The target was the DUF2442 domain-containing protein from Cellvibrio sp. PSBB006.

Target sequence: MPELSVKKAKHIKSHILDIEFSDGEHRLVDFAPFIFSVGHPDYERYKSESGFLTFKIEDGNLNWDDYTMIFPVEDLYSGKLAR

Starting antibody Fv, numbered sequentially along each chain: VH: DVQLQESGPSLVKPSQTLSLTCSVTGDSITSKLWSWIRKFPGNRLEYMGYVSKYGGGYYNPSLKSRISITRDTSKNQYYLDLNSVTTEDTATYYCANRSLKYWGQGTLVTVSA VL: DIVLTQSPATLSVTPGNSVSLSCRASQSVRRLLHWYQQKSHESPRLLIKFASNLVSGIPSRFSGSGSGTDFTLSINSVETEDFGMYFCQQFYQHLITFGGGTKLEIK

Here is the predicted structure of the unmutated complex.
Amino acid sequence: MPELSVKKAKHIKSHILDIEFSDGEHRLVDFAPFIFSVGHPDYERYKSESGFLTFKIEDGNLNWDDYTMIFPVEDLYSGKLAR
Amino acid sequence: DVQLQESGPSLVKPSQTLSLTCSVTGDSITSKLWSWIRKFPGNRLEYMGYVSKYGGGYYNPSLKSRISITRDTSKNQYYLDLNSVTTEDTATYYCANRSLKYWGQGTLVTVSA
Amino acid sequence: DIVLTQSPATLSVTPGNSVSLSCRASQSVRRLLHWYQQKSHESPRLLIKFASNLVSGIPSRFSGSGSGTDFTLSINSVETEDFGMYFCQQFYQHLITFGGGTKLEIK
């Protein structure tokens, strides 16, 4: 089995994405607990829904602004985004 | 394709400010986050920081009070200013994007009296 | 800061033989680790993304493996153009750090 990767991500509401993974599984992932608790200035724009939705799927992962915000795929799969 | 080219002095005296320019072609400076990296004699690489696509900067804590990374969108360039240099700042300086996919050729800067 | 320790510092190999280069992180970086090659007088060249994803255009004799804290770059049947420096780099934390490098040289 190749490494687990993100295939699709659909916005549900607020900071919640329905993420389809390479194994066919779907996970609803809420990014708000991470985004609102991290203190880095470059993450402030992701507190707005419009800023949050700028992500792209690249290299089998969700990528905000050229690696400014990126999560391990396994953390997206488990829904545990704390660092 | 995105291309980056460093320019600036090759020799800087101790206590002065090291100032470098990175010229970006093939992409708008506002489309990405742009980094500076340096390689010391002995091949150690150090990530110095970036200027965000929104104009703010992020800096390696080891350099925090000495470093400034800025940009000029009209020239499609971004800049490194490193204050109060010592001989320990002698290195090859590279510009690159945040994900370190695109690199400039590098420019050697020697800090010497 | 996450410290990446590469070993060995220098690896001597006869062309045609296979090698493995080690990178160990002071804490888990999951798979948020890249490998670079740097030849004399050149800028670093990205080889492997996310621990194991071979970059388009890089020869298939290169491969990467590992996750967490222990990572390996493997080169099957080393060719003369492969000699140079190899660096691992993590981007799990906002501050990017690099390993100290492994010099691959002809035996």
């Amino acid at each position: 089995m190749p490494e687990l990767s993100v295939k699709k991500a659909k916005h549900i509401k607020s900071h919640i994405l329905d993420i389809e993974f390479s194994d066919g599984e779907h996970r609803l992932v809420d990014f708000a607990p991470f985004i609102f608790s991290v203190g880095h200035p470059d993450y402030e724009r992701y507190k707005s829904e419009s800023g949050f939705l700028t992500f792209k799927i690249e290299d089998g992962n969700l990528n905000w602004d050229d690696y400014t915000m990126i999560f391990p795929v396994e953390d997206l799969y488990s829904g545990k985004l704390a660092r | 394709d995105v291309q980056l080219q460093e320019s600036g002095p090759s020799l800087v005296k101790p206590s002065q400010t090291l100032s470098l320019t990175c010229s970006v072609t093939g992409d708008s400076i506002t489309s990405k986050l742009w980094s500076w990296i340096r390689k010391f004699p002995g091949n150690r690489l150090e990530y110095m920081g970036y200027v965000s696509k929104y104009g703010g900067g992020y800096y390696n804590p080891s350099l925090k009070s000495r470093i400034s990374i800025t940009r000029d969108t009209s020239k499609n360039q971004y800049y490194l200013d490193l204050n109060s240099v010592t001989t320990e700042d002698t290195a090859t300086y590279y510009c690159a994007n945040r994900s370190l996919k695109y690199w400039g050729q590098g420019t050697l800067v020697t800090v010497s009296a | 800061d996450i410290v990446l320790t590469q070993s060995p510092a220098t690896l001597s190999v006869t062309p045609g033989n296979s090698v493995s280069l080690s990178c160990r992180a002071s804490q888990s970086v999951r798979r948020l680790l890249h490998w670079y090659q740097q030849k004399s007088h050149e800028s670093p060249r990205l080889l492997i993304k996310f621990a194991s994803n071979l970059v388009s255009g890089i020869p298939s004799r290169f491969s990467g493996s590992g996750s967490g804290t222990d990572f390996t770059l493997s080169i099957n049947s080393v060719e003369t153009e492969d000699f140079g420096m190899y660096f691992c780099q993590q981007f799990y934390q906002h501050l990017i750090t690099f390993g100290g490098g492994t010099k691959l040289e002809i035996k």

All structures, gains, losses and ties below were computed, not measured.

The first mutant, heavy Y54L + light F50I, was predicted to bind far more weakly than the starting design, which stayed as the baseline. Heavy Y54 in CDR-H2 had hydrogen bonded to target R45, and leucine found no lasting partner. Light F50 in CDR-L2 had rested against target D59, Y67 and I70, whereas isoleucine only grazed that area, probably lacking the ring's reach and flat face.

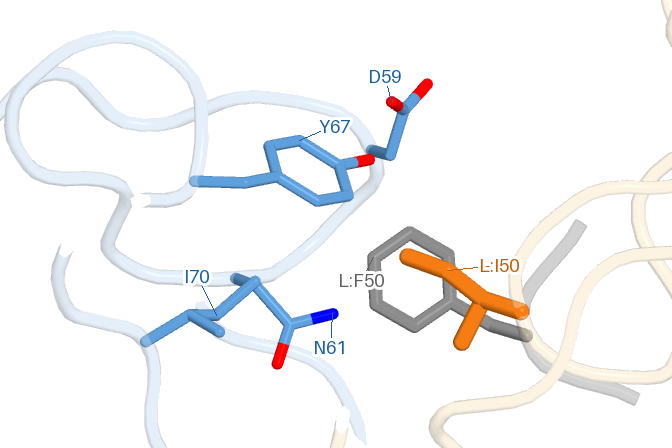
Light F50I near target D59, N61, Y67 and I70, with the old side chain gray, the new one orange and target residues blue. Each close-up shows one of several predicted models, with close polar atoms joined by dashes; some don't hold up in repeat predictions, and the text doesn't count them.

Light K49R left the Fv an equally good binder in the model and was not kept. This framework lysine formed a salt bridge with target D59, and arginine preserved it, so either positive side chain seemed to serve. Light H34 lost its hydrogen bond to target Y67 at no apparent net cost.

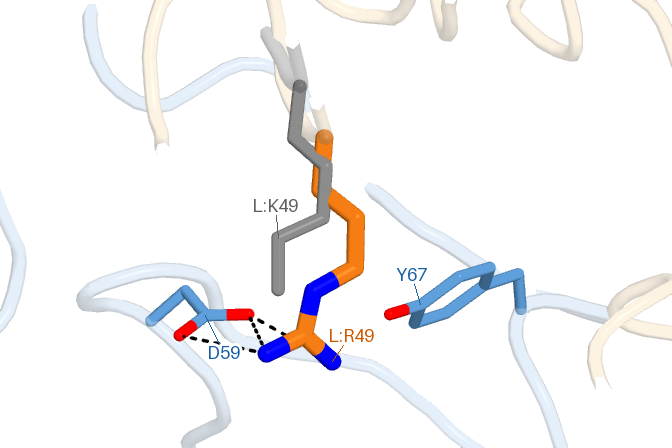
Light K49R with target D59 and Y67.

Relative to the baseline, heavy R98F + light L32Y seemed to strongly disfavor complex formation. Heavy R98 in CDR-H3 had touched target D66 and Y67, with a backbone hydrogen bond to D66; phenylalanine retained only Y67. In CDR-L1, the tyrosine at light 32 kept leucine's contact with target P72 and bonded to the backbone of F71, but light F91 lost target I70. Removing a positive charge beside an aspartate may have contributed.

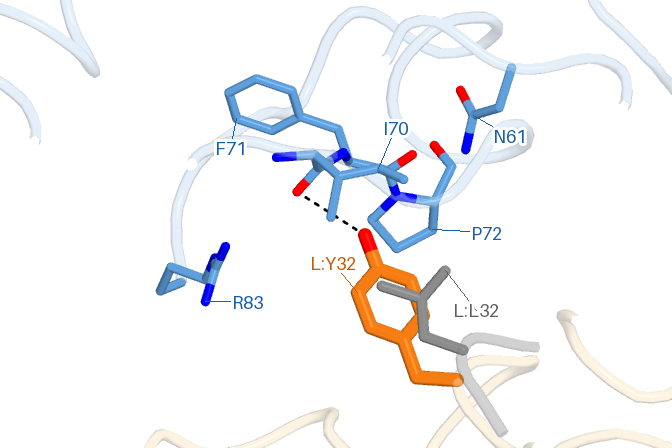
Light L32Y among target N61, I70, F71, P72 and R83.

In silico, heavy S99E + light Y92E lowered affinity sharply. Heavy S99 in CDR-H3 had hydrogen bonded to target D66, and glutamate instead put a negative charge near target E58, D59 and D66, where repulsion would be expected. The other glutamate, in CDR-L3, gave up most of the tyrosine's contact with target P72. Either could account for the drop.

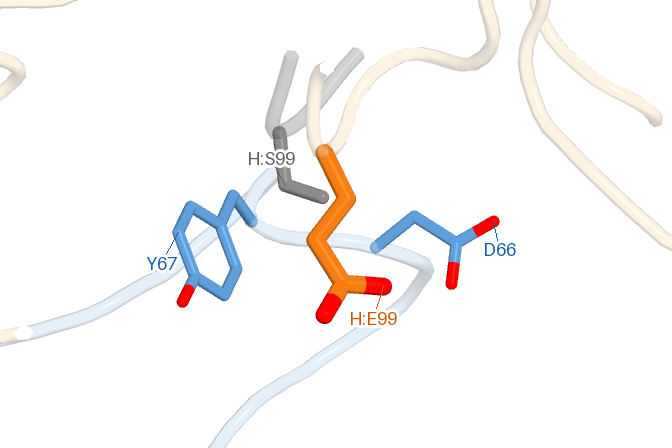
Heavy S99E beside target D66 and Y67.

Light K49E + light F50S made a much weaker predicted binder. The complex could not be modelled reliably, so only the old contacts offered clues. An acid replaced the lysine that had paired with target D59, and a small serine replaced the ring covering target Y67 and I70, plausibly undoing both charge pairing and hydrophobic burial.

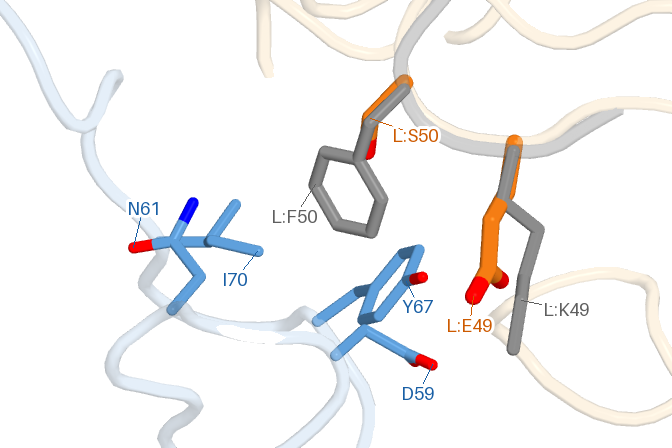
Light K49E and F50S laid onto the earlier design's pose, with target D59, N61, Y67 and I70.

Light N32 and D52 came next, as L32N + S52D, and appeared to disfavor binding heavily. Asparagine still touched target P72, though a polar amide is a poorer match for proline than leucine is. Light S52 in CDR-L2 had only brushed target E3, and aspartate there set two negative charges close together. The baseline was unchanged.

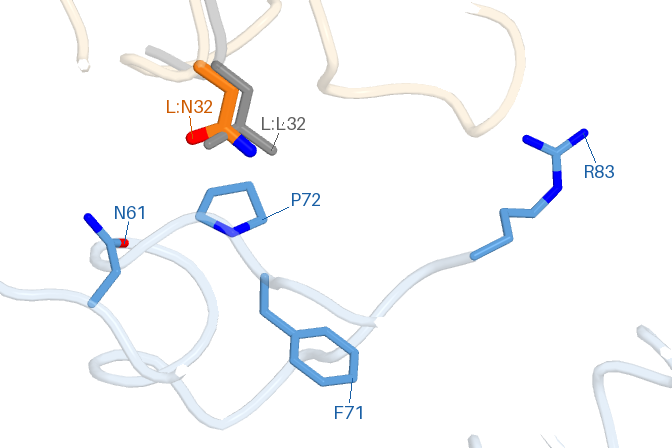
Light L32N near target N61, F71, P72 and R83.

Heavy R98D + light F50Y was computed to cut affinity severely, and no dependable binding arrangement emerged. Aspartate replaced an arginine that had sat against target D66, a likely charge clash. The tyrosine only added a hydroxyl to the ring at light 50, but this pair could not show whether that was tolerated.

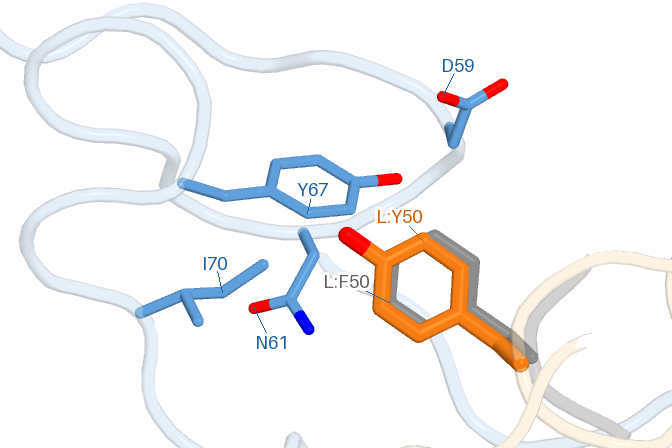
Light F50Y laid onto the earlier design's pose, with target D59, N61, Y67 and I70.

Heavy Y54L + light L32Y left the Fv a weaker binder in the prediction. Leucine again lost target R45, and the tyrosine stayed on target P72 while the binder shifted position. New salt bridges, from heavy K101 to target D59 and light R31 to target E74, came with lost contacts at target D42 and T68. The drop was milder than with the first mutant, hinting that light F50I had done real damage there.

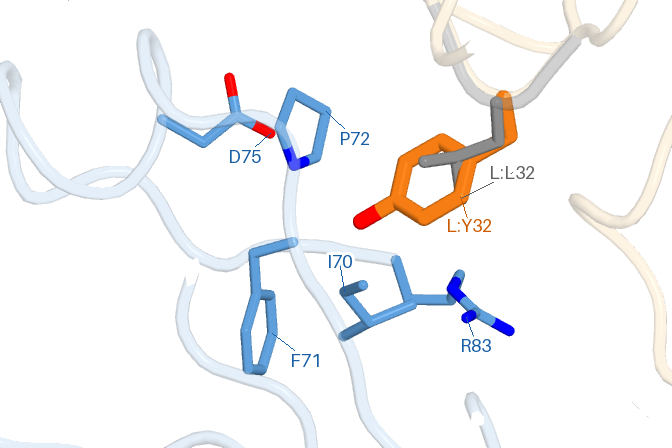
Light L32Y with the old binder laid onto the new pose, near target I70, F71, P72, D75 and R83.

Heavy S52R + light H94Y seemed to leave complex formation about where it was, and neither change was retained. Heavy S52 in CDR-H2 had hardly reached target D42, and arginine made a salt bridge to it. In CDR-L3, tyrosine kept the histidine's contacts with target H40 and Y43 but not its hydrogen bond to H40. The effects may have cancelled, or both may have been small.

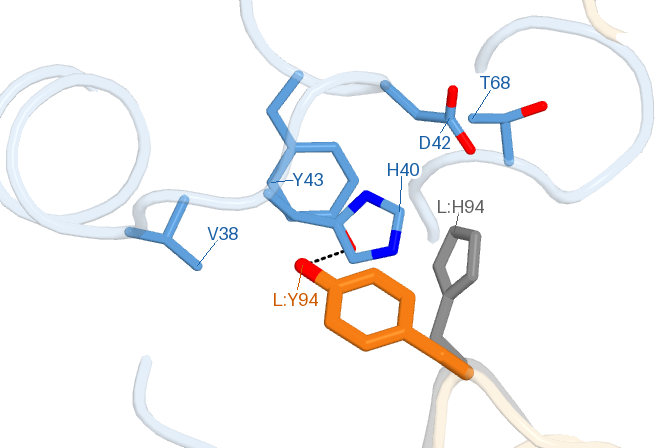
Light H94Y among target V38, H40, D42, Y43 and T68.

Light L32Y on its own lowered the computed affinity. The ring touched target I70, F71 and P72 and bonded to the backbone of I70, which was more than leucine had done. However, light R31 lost its close contact with target E3, light H34 its bond to target Y67, and heavy L33 its contact with target T68. Fitting the larger residue apparently cost more elsewhere than it earned locally.

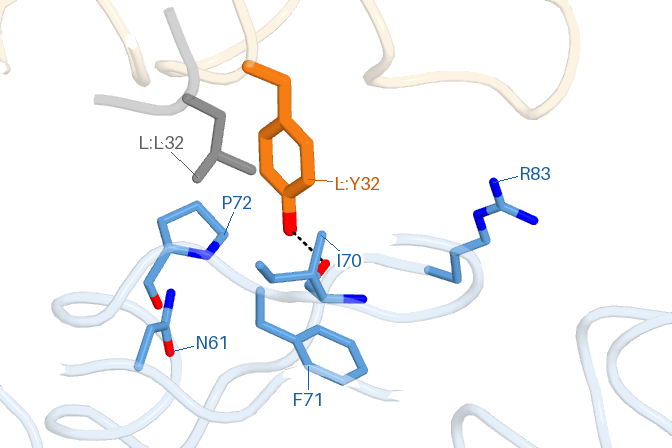
Light L32Y with target N61, I70, F71, P72 and R83.

Heavy S52Q + heavy Y54D gave an about equally good predicted binder, so the baseline stood. Glutamine reached far enough to hydrogen bond to target D42. Aspartate made no persistent contact, even though target R45 offered an opposite charge. Either the new bond compensated or the tyrosine had been contributing little.

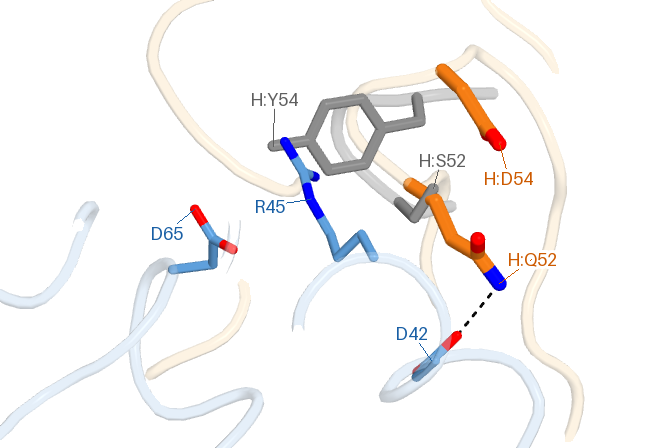
Heavy S52Q and Y54D near target D42, R45 and D65.

Heavy Y54D + light H34L did not appreciably alter affinity in silico and was also set aside. Neither new side chain held on to the target, so the bonds from heavy Y54 to target R45 and from light H34 in CDR-L1 to target Y67 disappeared. So did the bonds from heavy R98 and S99 to target D66. The tie suggested that these hydrogen bonds were dispensable.

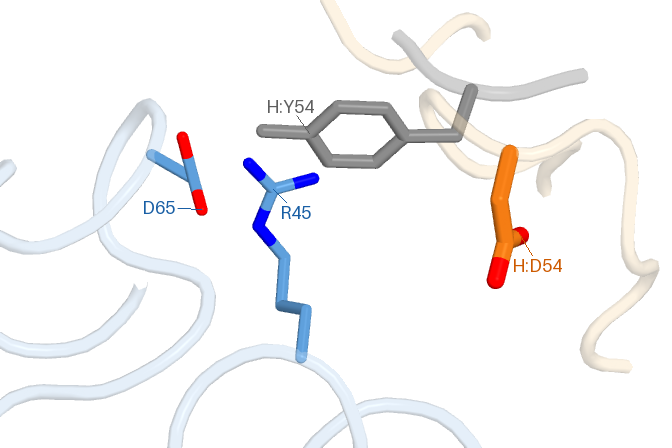
Heavy Y54D with target R45 and D65.

Heavy K32R + light H94P seemed to favor complex formation and became the new baseline. Heavy 32 in CDR-H1 only skimmed target D66 as either residue. Proline at light 94 gave up the hydrogen bond to target H40 but nestled against H40, D42 and Y43, while heavy Y58 gained target P41 and D42. A compact, rigid residue may have let this region settle closer, although the two changes were not tested separately.

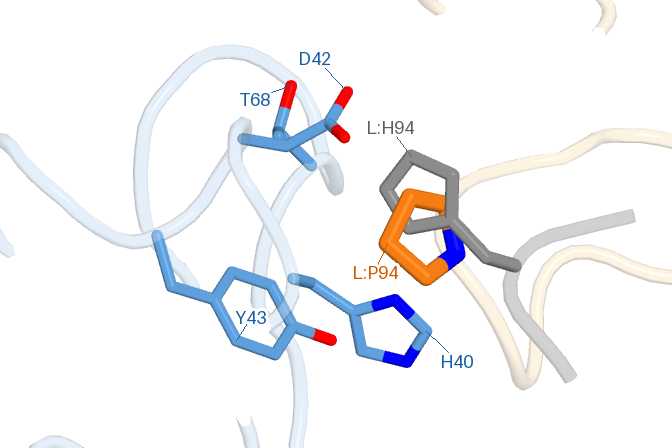
Light H94P against target H40, D42, Y43 and T68.

On that background, light K49Y + light P94L was expected to lower affinity greatly, and the model found no trustworthy complex. Tyrosine could not replace the lysine's salt bridge to target D59, and leucine removed the proline's fit against target H40, D42 and Y43. Since histidine and tyrosine had both been accommodated at light 94, I would suspect the lost charge, though that is unproven.

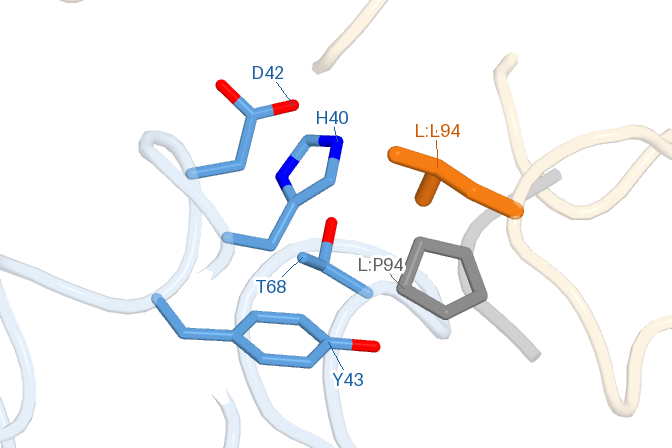
Light P94L near target H40, D42, Y43 and T68.

Heavy Y50F + heavy S99A left a far weaker binder by prediction. Without its hydroxyl, heavy 50 in CDR-H2 lost both the hydrogen bond and the contact with target D42, and heavy Y58 slipped off target P41. Alanine at heavy 99 kept target Y67 and also touched D66, making the missing tyrosine hydroxyl the likelier cause.

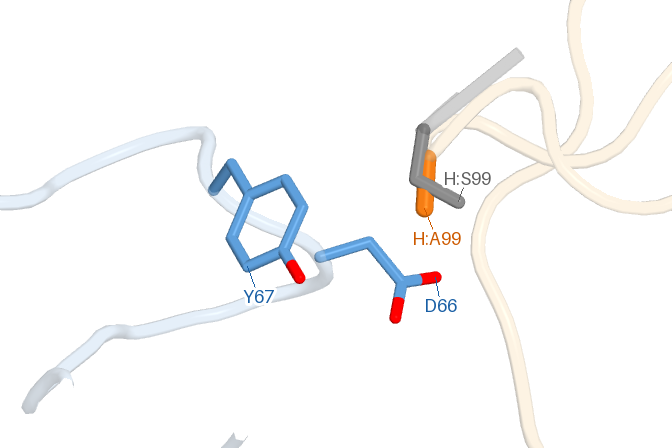
Heavy S99A beside target D66 and Y67.

Heavy Y54Q + light R30H appeared to favor binding over the baseline, and both changes were carried forward. Heavy Y54 had by then only been leaning on target R45, and glutamine's amide hydrogen bonded to it. In CDR-L1, histidine kept target P72 but traded the arginine's salt bridges with E74 and D75 for a hydrogen bond to E74. Heavy K53 also lost its salt bridge to target D65. The contacts did not fully explain the gain, though exposed salt bridges are often worth little.

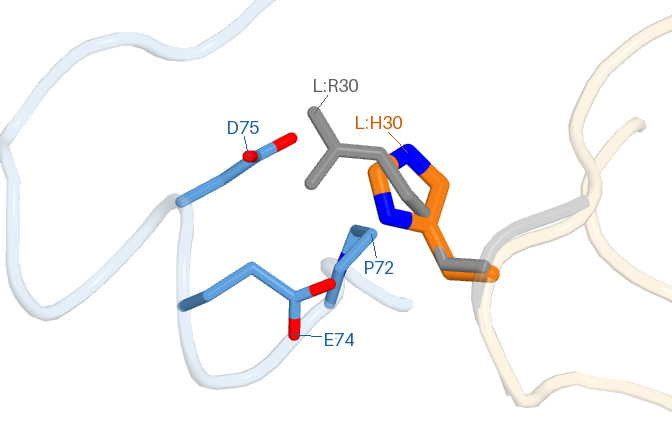
Light R30H with target P72, E74 and D75.

In the calculation, heavy Y50H + light L32F reduced affinity and was dropped. Histidine, shorter than tyrosine, lost the bond to target D42. Phenylalanine added target F71 to the leucine's I70 and P72, but light F91 lost I70 and heavy Q54 lost its bond to target R45. This echoed the earlier trouble at both positions without separating them.

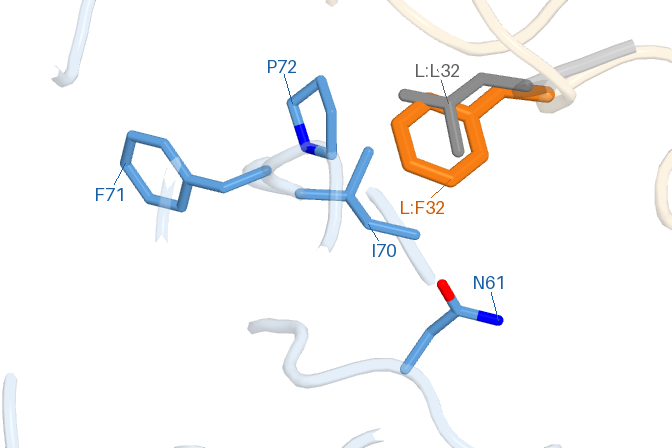
Light L32F among target N61, I70, F71 and P72.

Heavy S99K made the Fv a stronger predicted binder and was kept. Serine had been touching only target Y67 in this baseline. Lysine lay along D66 and Y67 and formed a salt bridge with target E58, while heavy L33 gained a backbone hydrogen bond to target D66. As a lone change it earned the credit, probably by bringing positive charge to the acidic patch that glutamate had faced earlier.

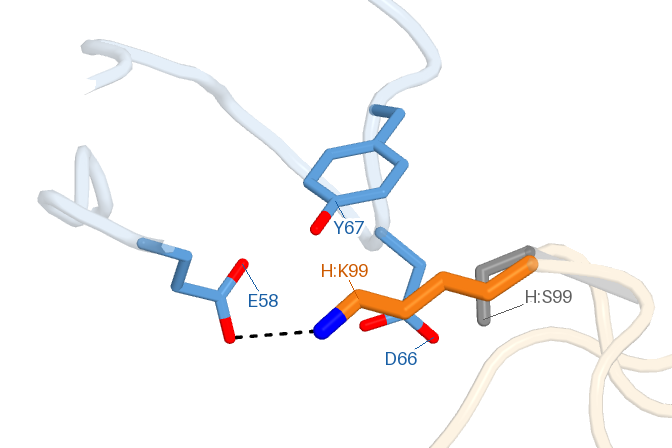
Heavy S99K with target E58, D66 and Y67.

That last mutant was the best overall, with a confidently modelled interface and much better predicted binding than the start. It carried heavy K32R + Y54Q + S99K and light R30H + H94P.

Final sequence: VH: DVQLQESGPSLVKPSQTLSLTCSVTGDSITSRLWSWIRKFPGNRLEYMGYVSKQGGGYYNPSLKSRISITRDTSKNQYYLDLNSVTTEDTATYYCANRKLKYWGQGTLVTVSA VL: DIVLTQSPATLSVTPGNSVSLSCRASQSVHRLLHWYQQKSHESPRLLIKFASNLVSGIPSRFSGSGSGTDFTLSINSVETEDFGMYFCQQFYQPLITFGGGTKLEIK

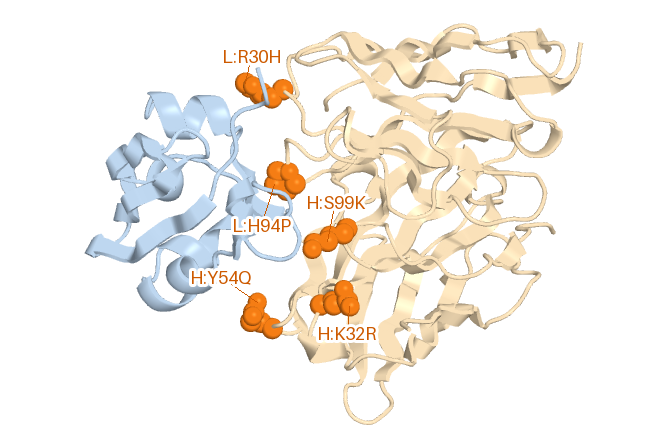
The final complex, with the target pale blue, the binder pale orange and side chains that differ from the start as orange spheres.

For this target, the predictions favored positive side chains facing its acidic E58, D59 and D66: lysine at heavy 99, lysine or arginine at light 49, and the original arginine at heavy 98. Around target Y67, I70 and P72, the best design kept aromatic rings at light 50, 91 and 92 and a modest leucine at light 32. Target D42 seemed to want the hydroxyl of heavy Y50, with heavy Y58 and light P94 filling in around H40 to Y43. Glutamine at heavy 54 and histidine at light 30 suited target R45 and E74, though their benefit, like the proline's, was seen only in pairs.

The models argued against acids near the target's own acids, aromatic bulk at light 32, and losing the ring at light 50 or the tyrosine at heavy 50. Of those warnings, only light L32Y was tested alone.